The target is an HTH arsR-type domain-containing protein from unclassified Actinomycetota.

Target sequence: MAGPDFARIPDIIAMLNNGTRRHVCEYLAMQPLTMQQLSQYVSVKQPTFSYHMGALFDSELVTWRFGDDLLYLNPTHVALLQRYACEVLADHNRATKSLLETPPLGPLGL

Starting antibody Fv, each chain numbered sequentially: VH: QVQLQESGAEVMKPGASVKISCKATGYKFTRYYLEWMKQRPGGGLEYIGEIYPGTGSTYYNEKFKGKATFTADTSSNTAYMQLSSLTSEDSAVYYCARVGYNGIYWGQGTTLTVSS VL: DIELTQSPATLSVTPGDSVSLSCRASQSVDNELHWYQQKSHEPPRLLIKYGTTLASGIPSRFSGSGSGTDFTLSINSVETEDFGMYFCGQAYGDPRTFGGGTKLEIK

A model of the two together, with the target as the first chain:
Amino acid sequence: MAGPDFARIPDIIAMLNNGTRRHVCEYLAMQPLTMQQLSQYVSVKQPTFSYHMGALFDSELVTWRFGDDLLYLNPTHVALLQRYACEVLADHNRATKSLLETPPLGPLGL
Amino acid sequence: QVQLQESGAEVMKPGASVKISCKATGYKFTRYYLEWMKQRPGGGLEYIGEIYPGTGSTYYNEKFKGKATFTADTSSNTAYMQLSSLTSEDSAVYYCARVGYNGIYWGQGTTLTVSS
Amino acid sequence: DIELTQSPATLSVTPGDSVSLSCRASQSVDNELHWYQQKSHEPPRLLIKYGTTLASGIPSRFSGSGSGTDFTLSINSVETEDFGMYFCGQAYGDPRTFGGGTKLEIK
Repeated sequence: MAGPDFARIPDIIAMLNNGTRRHVCEYLAMQPLTMQQLSQYVSVKQPTFSYHMGALFDSELVTWRFGDDLLYLNPTHVALLQRYACEVLADHNRATKSLLETPPLGPLGL
Repeated sequence: QVQLQESGAEVMKPGASVKISCKATGYKFTRYYLEWMKQRPGGGLEYIGEIYPGTGSTYYNEKFKGKATFTADTSSNTAYMQLSSLTSEDSAVYYCARVGYNGIYWGQGTTLTVSS
Repeated sequence: DIELTQSPATLSVTPGDSVSLSCRASQSVDNELHWYQQKSHEPPRLLIKYGTTLASGIPSRFSGSGSGTDFTLSINSVETEDFGMYFCGQAYGDPRTFGGGTKLEIK
């Protein structure tokens, strides 16, 4: 059974583990922006800004489209992180439900 | 595949100027910053600055203001760095580079030798 | 500028040895530190990104550890193709800076 490819999760986490990269994603979630507009809204200097944008493009959290100068949030990778968290939680809930159907030995069943 | 192809090695006299080119392929040239780096003999790397070819906007490390000038030609996907008033201190390998998630995509380097 | 201090400057080893290379930052760079290998007359090659993540196509004998100010590149069982220069580079602060390098050479 093919499912979502979670091999990208470490890369997505590394990208979002930085406040500047999160702010870029948050701004683009509100609307597409030009590079110039985004650089003005995200208050870090060059070359730090350019470093973050290069990383966000290559990790595919931010994309561009033919025919304009706008940058776009790519929701596919954010959705992958959401799916990963949901699947881990679902697996935990199933495993915990199985364990609770077998009475625990003493207080460890809290 | 990202590729950056630089112009060939240069031998120059002190006081001259040189212009190094960097042709980009494999990505949208106008959508990424393109950077320049200097590597002196003995391995030390220095960030010179960068250009955003989409607007022509530039940023220079203070150490290189007045030394380096960046331009870009979006019709040929080629970035340029001009180094002025050359001295022996400018003898180095110069790289163009594009920063991405997988680190820095480097050009092959342009060796500049400034000698009397 | 954030200064990166690499040590040792030179490391002489026999193939098969395991080694560790140090990179220390003058202030925290969080995890925005990368390790590069450079052979003579070639551009640098990425080994480790974000302090600990092995770059694509890099052998598993390479590993990175650390965050903040102290970073280590480890090579488990050095091979003959591993000899060359190793640099760390930080992209947390402005401007970007690099360490002076560690030369890994055959004993």

All structures and binding effects described here are computed, not measured.

## Mutant 1

Heavy R31 touches target W64 and D69, salt-bridges D68 and hydrogen-bonds to the nearby backbone. Heavy Y33 lies against target M35, Q46, F49 and S50, hydrogen-bonding to Q46. What is the expected outcome of heavy R31W + Y33Q?

Result: Binding is likely much weaker than in the starting design, which remains the baseline. No reliable pose emerges. Losing either the charge or the broad ring could be responsible.

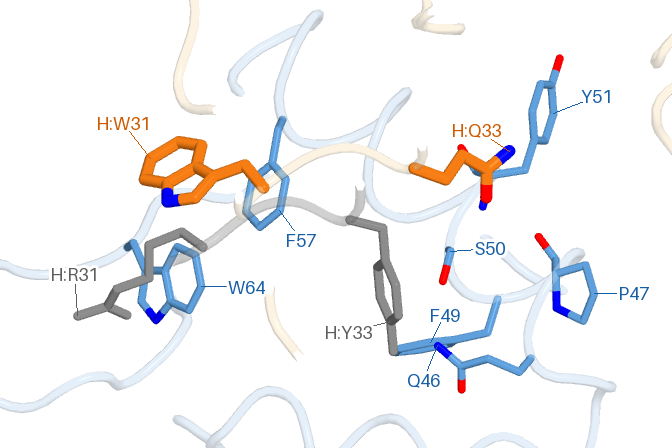
Heavy R31W + Y33Q near target Q46, F49 and W64, with old side chains gray, new ones orange and target residues blue. These views use one predicted model apiece and draw its polar contacts as dashes; the text counts only contacts that most of the models share.

## Mutant 2

Heavy K28 rests on target W64, and heavy Y33 covers target M35 and F49. Does heavy K28S + Y33K help, hurt or make no difference?

Result: It is predicted to hurt badly, leaving the pose uncertain. Lysine may suit the partly hydrophobic patch poorly, though the shortened heavy 28 could contribute.

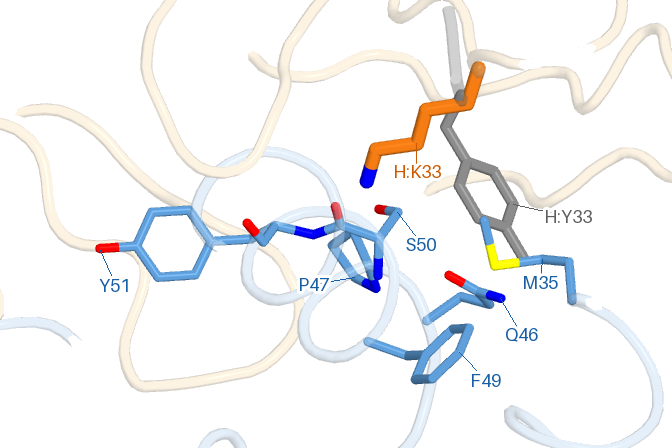
Heavy Y33K, laid onto the earlier pose, near target M35, Q46 and F49.

## Mutant 3

Heavy Y32 touches target F57. Heavy Y101 contacts target M15 and A55 and hydrogen-bonds to D11 and, through its backbone, D58. How would you characterise binding after heavy Y32F + Y101R?

Result: Predicted binding is impaired. Heavy F32 keeps target F57 and adds W64, but heavy R101 only grazes F57, D58, E60 and T63. Losing the loop's backbone bond to target D58 may be the cost.

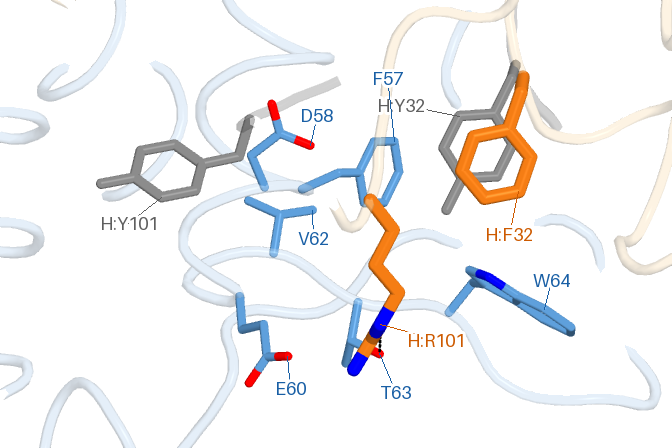
Heavy Y32F + Y101R near target F57, D58 and W64, with the old binder laid onto the new pose.

## Mutant 4

Heavy Y33 sits against target M35 and F49, and heavy Y101 against target D11, M15 and A55. Could heavy Y33D + Y101M weaken the interaction?

Result: Yes, it likely weakens it greatly. The antibody cannot be placed reliably. Two rings disappear, and a short acid seems a poor partner for methionine and phenylalanine.

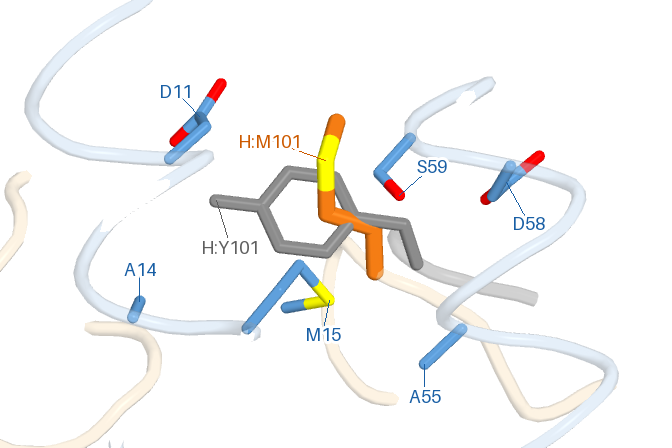
Heavy Y101M near target D11, M15 and A55.

## Mutant 5

Heavy Y32 touches target F57. Light E32 salt-bridges target R21 and hydrogen-bonds to Y51, while light D94 touches target K45 and P47 and hydrogen-bonds to T48. What do you expect from heavy Y32V + light E32Y + light D94E?

Result: Binding is likely far weaker, with no dependable pose. Tyrosine cannot replace the salt bridge to target R21, but the three edits cannot be separated.

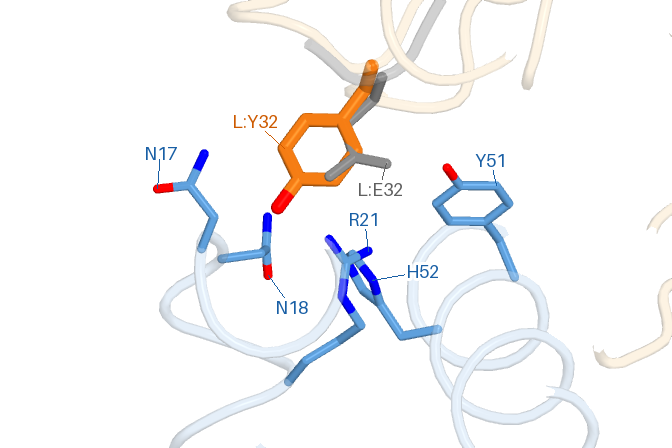
Light E32Y, laid onto the earlier pose, near target R21 and Y51.

## Mutant 6

Heavy Y32 meets target F57, heavy Y33 meets target M35 and F49, and heavy Y59 lies on target Q46 and P47, bonding to the Q46 backbone. Is heavy Y32W + Y33M + Y59M helpful, harmful or neutral?

Result: Very harmful, by prediction, and the pose is unresolved. All three replacements are hydrophobic, suggesting that shape or the tyrosine hydroxyls also matter.

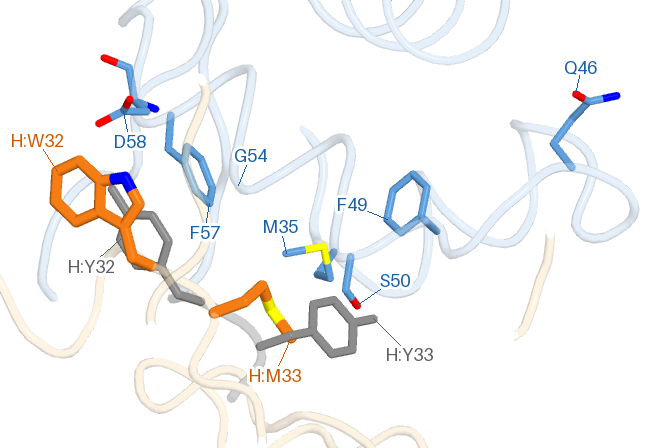
Heavy Y32W + Y33M near target M35, F49 and F57.

## Mutant 7

Heavy R31 engages target W64, D68 and neighbouring residues, heavy Y101 spans target D11, M15, A55 and D58, and light A91 touches target Y51. How does binding change with heavy R31K + heavy Y101N + light A91L?

Result: Predicted binding improves, and this becomes the baseline. Heavy K31 keeps target W64 and a bond to the D68 backbone. Heavy N101 gives up target D11 but retains M15 and its backbone bond to D58. Light L91 may cover target Y51 more fully, though no edit earns individual credit.

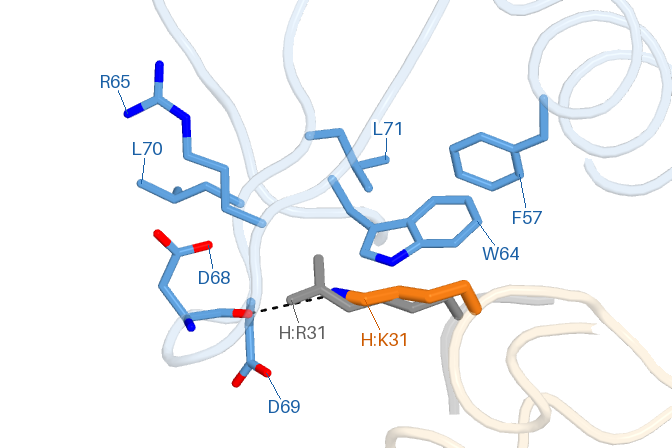
Heavy R31K near target W64, D68 and D69.

## Mutant 8

Heavy Y33 covers target M35 and F49. Light R96 touches target P47 and hydrogen-bonds to its backbone and to S50. Could heavy Y33R + light R96Y weaken binding?

Result: Yes, a large loss is predicted, with no trustworthy pose. The swap plausibly puts charge on a hydrophobic patch while removing a well-placed hydrogen-bond donor.

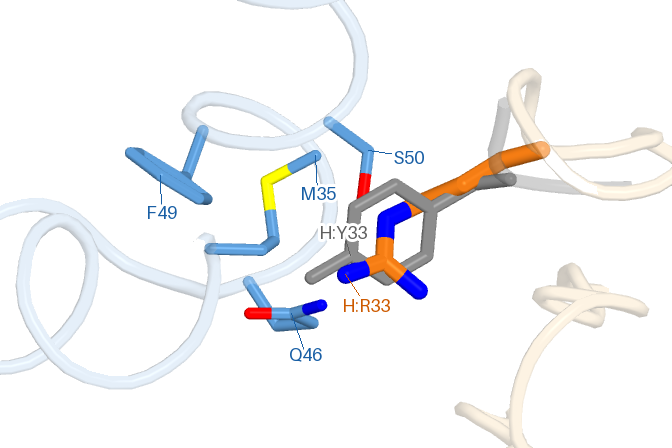
Heavy Y33R near target M35, Q46, F49 and S50.

## Mutant 9

Heavy E50 hydrogen-bonds to target Q46 and S50. Heavy N101 touches target M15 and bonds through its backbone to D58. What is expected of heavy E50Y + N101I?

Result: Binding likely falls far below the baseline, and the pose is uncertain. A bulky ring may not fit where glutamate bridges two polar residues, although isoleucine could share the blame.

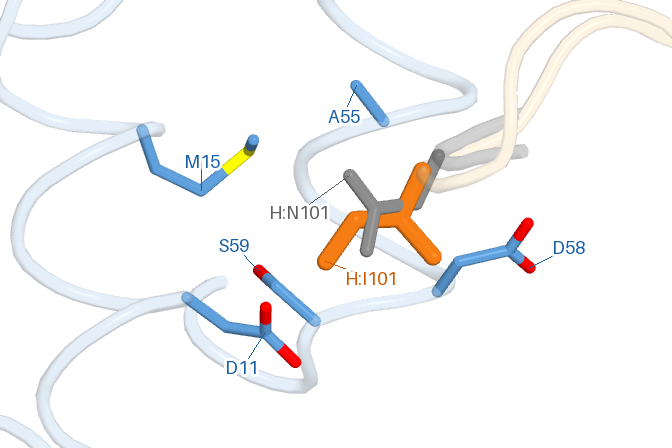
Heavy N101I near target M15, A55 and D58.

## Mutant 10

Heavy Y33 rests on target M35 and F49, and light Y50 on target M15 and Y51. Does heavy Y33I + light Y50N help, hurt or neither?

Result: It is expected to hurt severely. No convincing complex forms, perhaps because smaller side chains cannot cover what the two rings did.

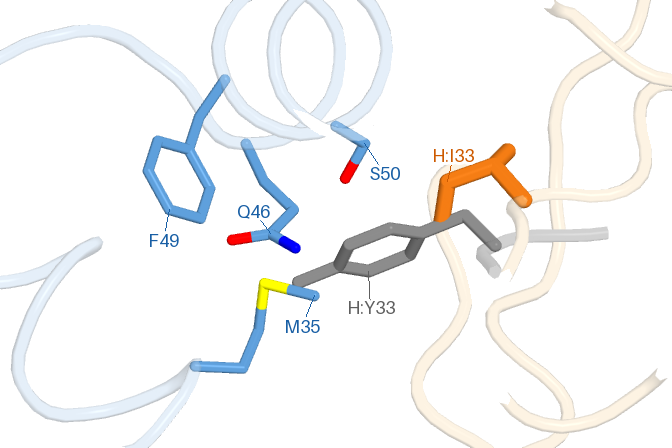
Heavy Y33I near target M35, Q46 and F49.

## Mutant 11

Heavy K31 touches target W64 and bonds to the D68 backbone, while heavy N101 contacts target M15 and D58. How would you describe binding with heavy K31D + N101Y?

Result: Modelled binding is impaired. Heavy Y101 regains target D11, but heavy D31 keeps only W64, and heavy Y33 loses M35. Repulsion from target D68 and D69 is a plausible cause.

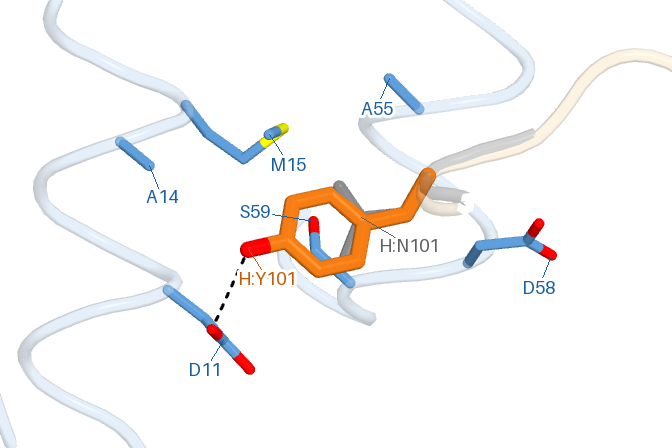
Heavy N101Y near target D11, M15 and D58.

## Mutant 12

Heavy N101 lies by target M15 and D58, and light D94 by target K45 and P47. Could heavy N101R + light D94E weaken the interaction?

Result: Yes, it likely does. Heavy R101 salt-bridges target D11 and keeps the backbone bond to D58, while light E94 loses target P47. The longer acid may fit less well, but these contacts do not clearly explain the decline.

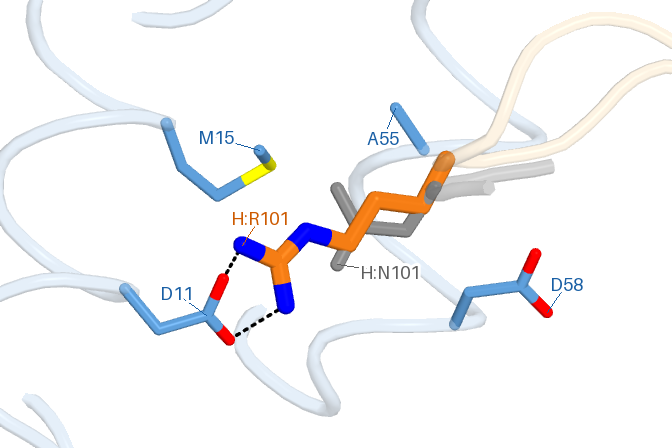
Heavy N101R near target D11, M15 and D58.

## Mutant 13

Heavy K31 contacts target W64 and the D68 backbone, and heavy Y105 only brushes target D58. What outcome do you expect from heavy K31R + Y105R?

Result: Binding is likely improved, and both edits join the baseline. Heavy R31 keeps lysine's contacts and salt-bridges target D69, while heavy R105 makes no lasting contact. Heavy K28 shifts from target W64 to D69, heavy T55 reaches target Q36, and heavy S57 replaces Y33 in bonding to target Q46. Better charge pairing with the acidic loop may explain the gain.

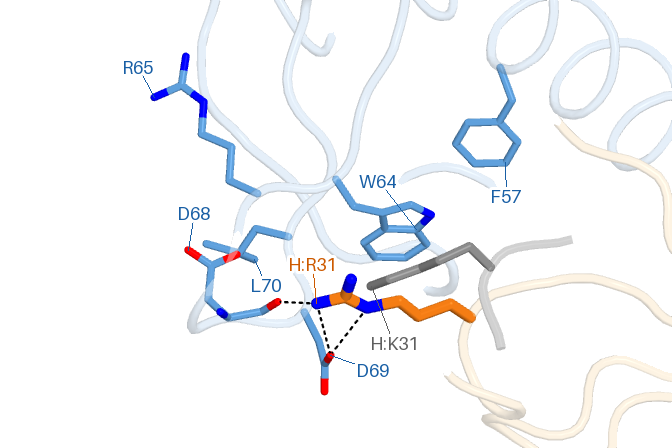
Heavy K31R near target W64, D68 and D69.

## Mutant 14

Heavy T58 skims target Q46, and light R96 hydrogen-bonds to target S50 and the P47 backbone. Is heavy T58D + light R96S helpful, harmful or neutral?

Result: Harmful, according to the prediction. Heavy D58 has no stable contact. Light S96 and heavy E35 bond to target Y51, which loses its bond to light E32, and heavy E50 lets go of target Q46. Serine is probably too short to maintain arginine's network.

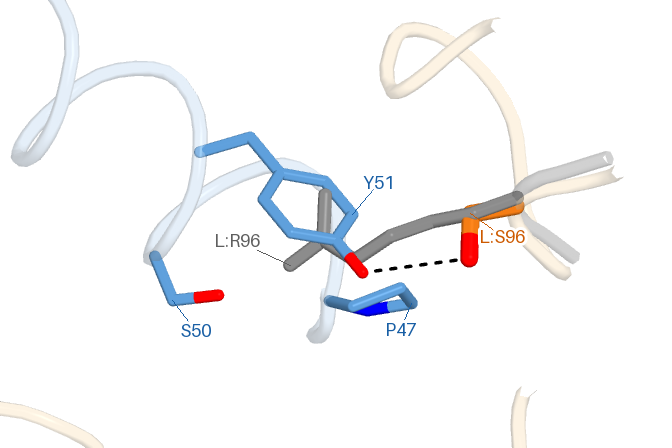
Light R96S near target P47, S50 and Y51.

## Mutant 15

Heavy Y32 lies against target F57 and W64, hydrogen-bonding to the latter, and heavy Y52 touches target M35. How does binding fare with heavy Y32L + Y52S?

Result: Predicted binding is greatly impaired. Heavy L32 keeps only target F57, and heavy S52 loses M35, merely grazing Q46. Heavy R98 gains a salt bridge to target D58, which apparently cannot offset the lost aromatic surface.

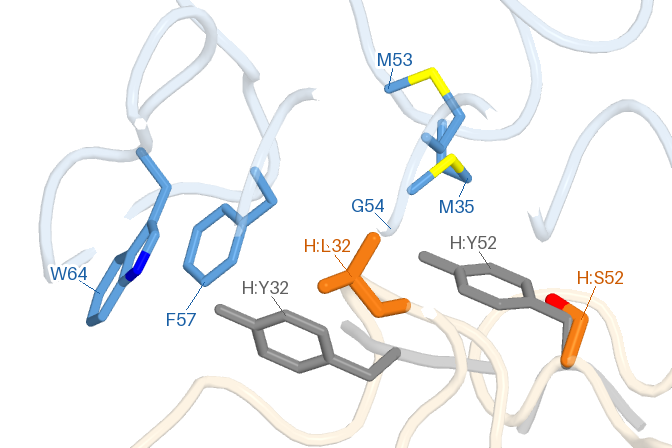
Heavy Y32L + Y52S near target M35, F57 and W64.

## Mutant 16

Heavy K28 and R31 both salt-bridge target D69, and heavy R31 also contacts target W64 and the D68 backbone. Could heavy K28T + R31D weaken binding?

Result: Yes, weaker binding is expected. Heavy T28 loses steady contact and heavy D31 retains only target W64. Both salt bridges vanish, and the acidic loop probably repels the aspartate.

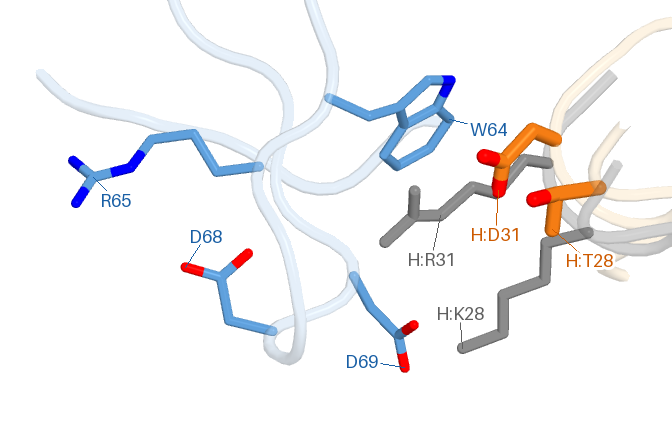
Heavy K28T + R31D near target W64, D68 and D69.

## Mutant 17

Heavy K28 pairs with target D69. Heavy E50 hydrogen-bonds to target Q46 and S50 and touches P47. What is the likely effect of heavy K28H + E50V?

Result: Binding is likely far weaker. Heavy H28 has no persistent contact, heavy V50 scarcely reaches the target, and light E32 loses target Y51. Valine cannot supply glutamate's hydrogen bonds, which may compound the lost salt bridge.

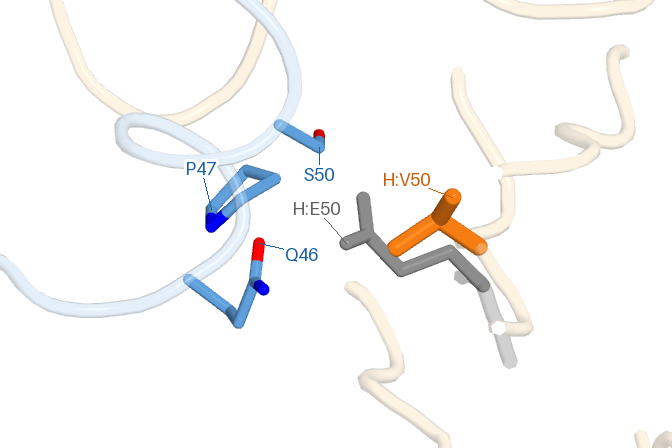
Heavy E50V near target Q46, P47 and S50.

## Mutant 18

Heavy R31 contacts target W64, the D68 backbone and, by a salt bridge, D69. Light Y92 rests on target Y51 and H52. Does heavy R31I + light Y92I help, hurt or neither?

Result: It is predicted to help and becomes the baseline. Heavy I31 nestles against target W64, D69 and L71. Heavy K28 trades its salt bridge for contact with target W64 and bonds to the R65 and D68 backbones. Light I92 keeps both neighbours and adds a backbone bond to target T48. Closer packing and these bonds may outweigh the lost charge pairs.

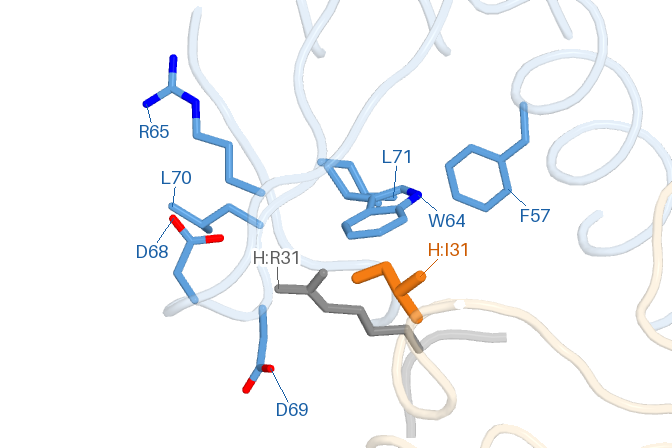
Heavy R31I near target W64, D69 and L71.

## What the target favors

Mutant 18 is the best overall, with predicted binding far better than the start. It carries heavy R31I + Y101N + Y105R and light A91L + Y92I.

Final sequence: VH: QVQLQESGAEVMKPGASVKISCKATGYKFTIYYLEWMKQRPGGGLEYIGEIYPGTGSTYYNEKFKGKATFTADTSSNTAYMQLSSLTSEDSAVYYCARVGNNGIRWGQGTTLTVSS VL: DIELTQSPATLSVTPGDSVSLSCRASQSVDNELHWYQQKSHEPPRLLIKYGTTLASGIPSRFSGSGSGTDFTLSINSVETEDFGMYFCGQLIGDPRTFGGGTKLEIK

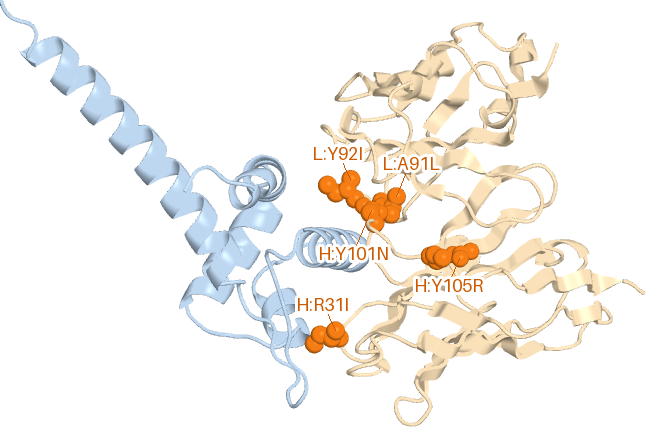
The final complex, with the target pale blue, the binder pale orange and side chains that differ from the start as orange spheres.

Every mutant combines edits, so preferences at single positions are inferences. The predictions favor keeping heavy Y33 against target M35 and F49, since every mutant replacing it fares far worse. They also favor tyrosines at heavy 32, beside target F57 and W64, and heavy 52, beside M35.

Around target Q46, P47 and S50, they favor the hydrogen bonds of heavy E50 and light R96, with heavy Y59 and light D94 alongside. Target Y51 appears to suit aliphatic side chains at light 91 and 92, plus bonds from light H34 and E32, the latter also pairing with target R21. Light Y50 covers target M15.

Near target W64, D68 and D69, the predictions favor lysine at heavy 28 and isoleucine or a basic residue at heavy 31. At heavy 101, asparagine with its backbone bonded to target D58 suffices, and reaching D11 seems unnecessary. They point away from an acid at heavy 31, shrinking the contacting tyrosines at heavy 32, 33 and 52, and replacing heavy E50 or light R96.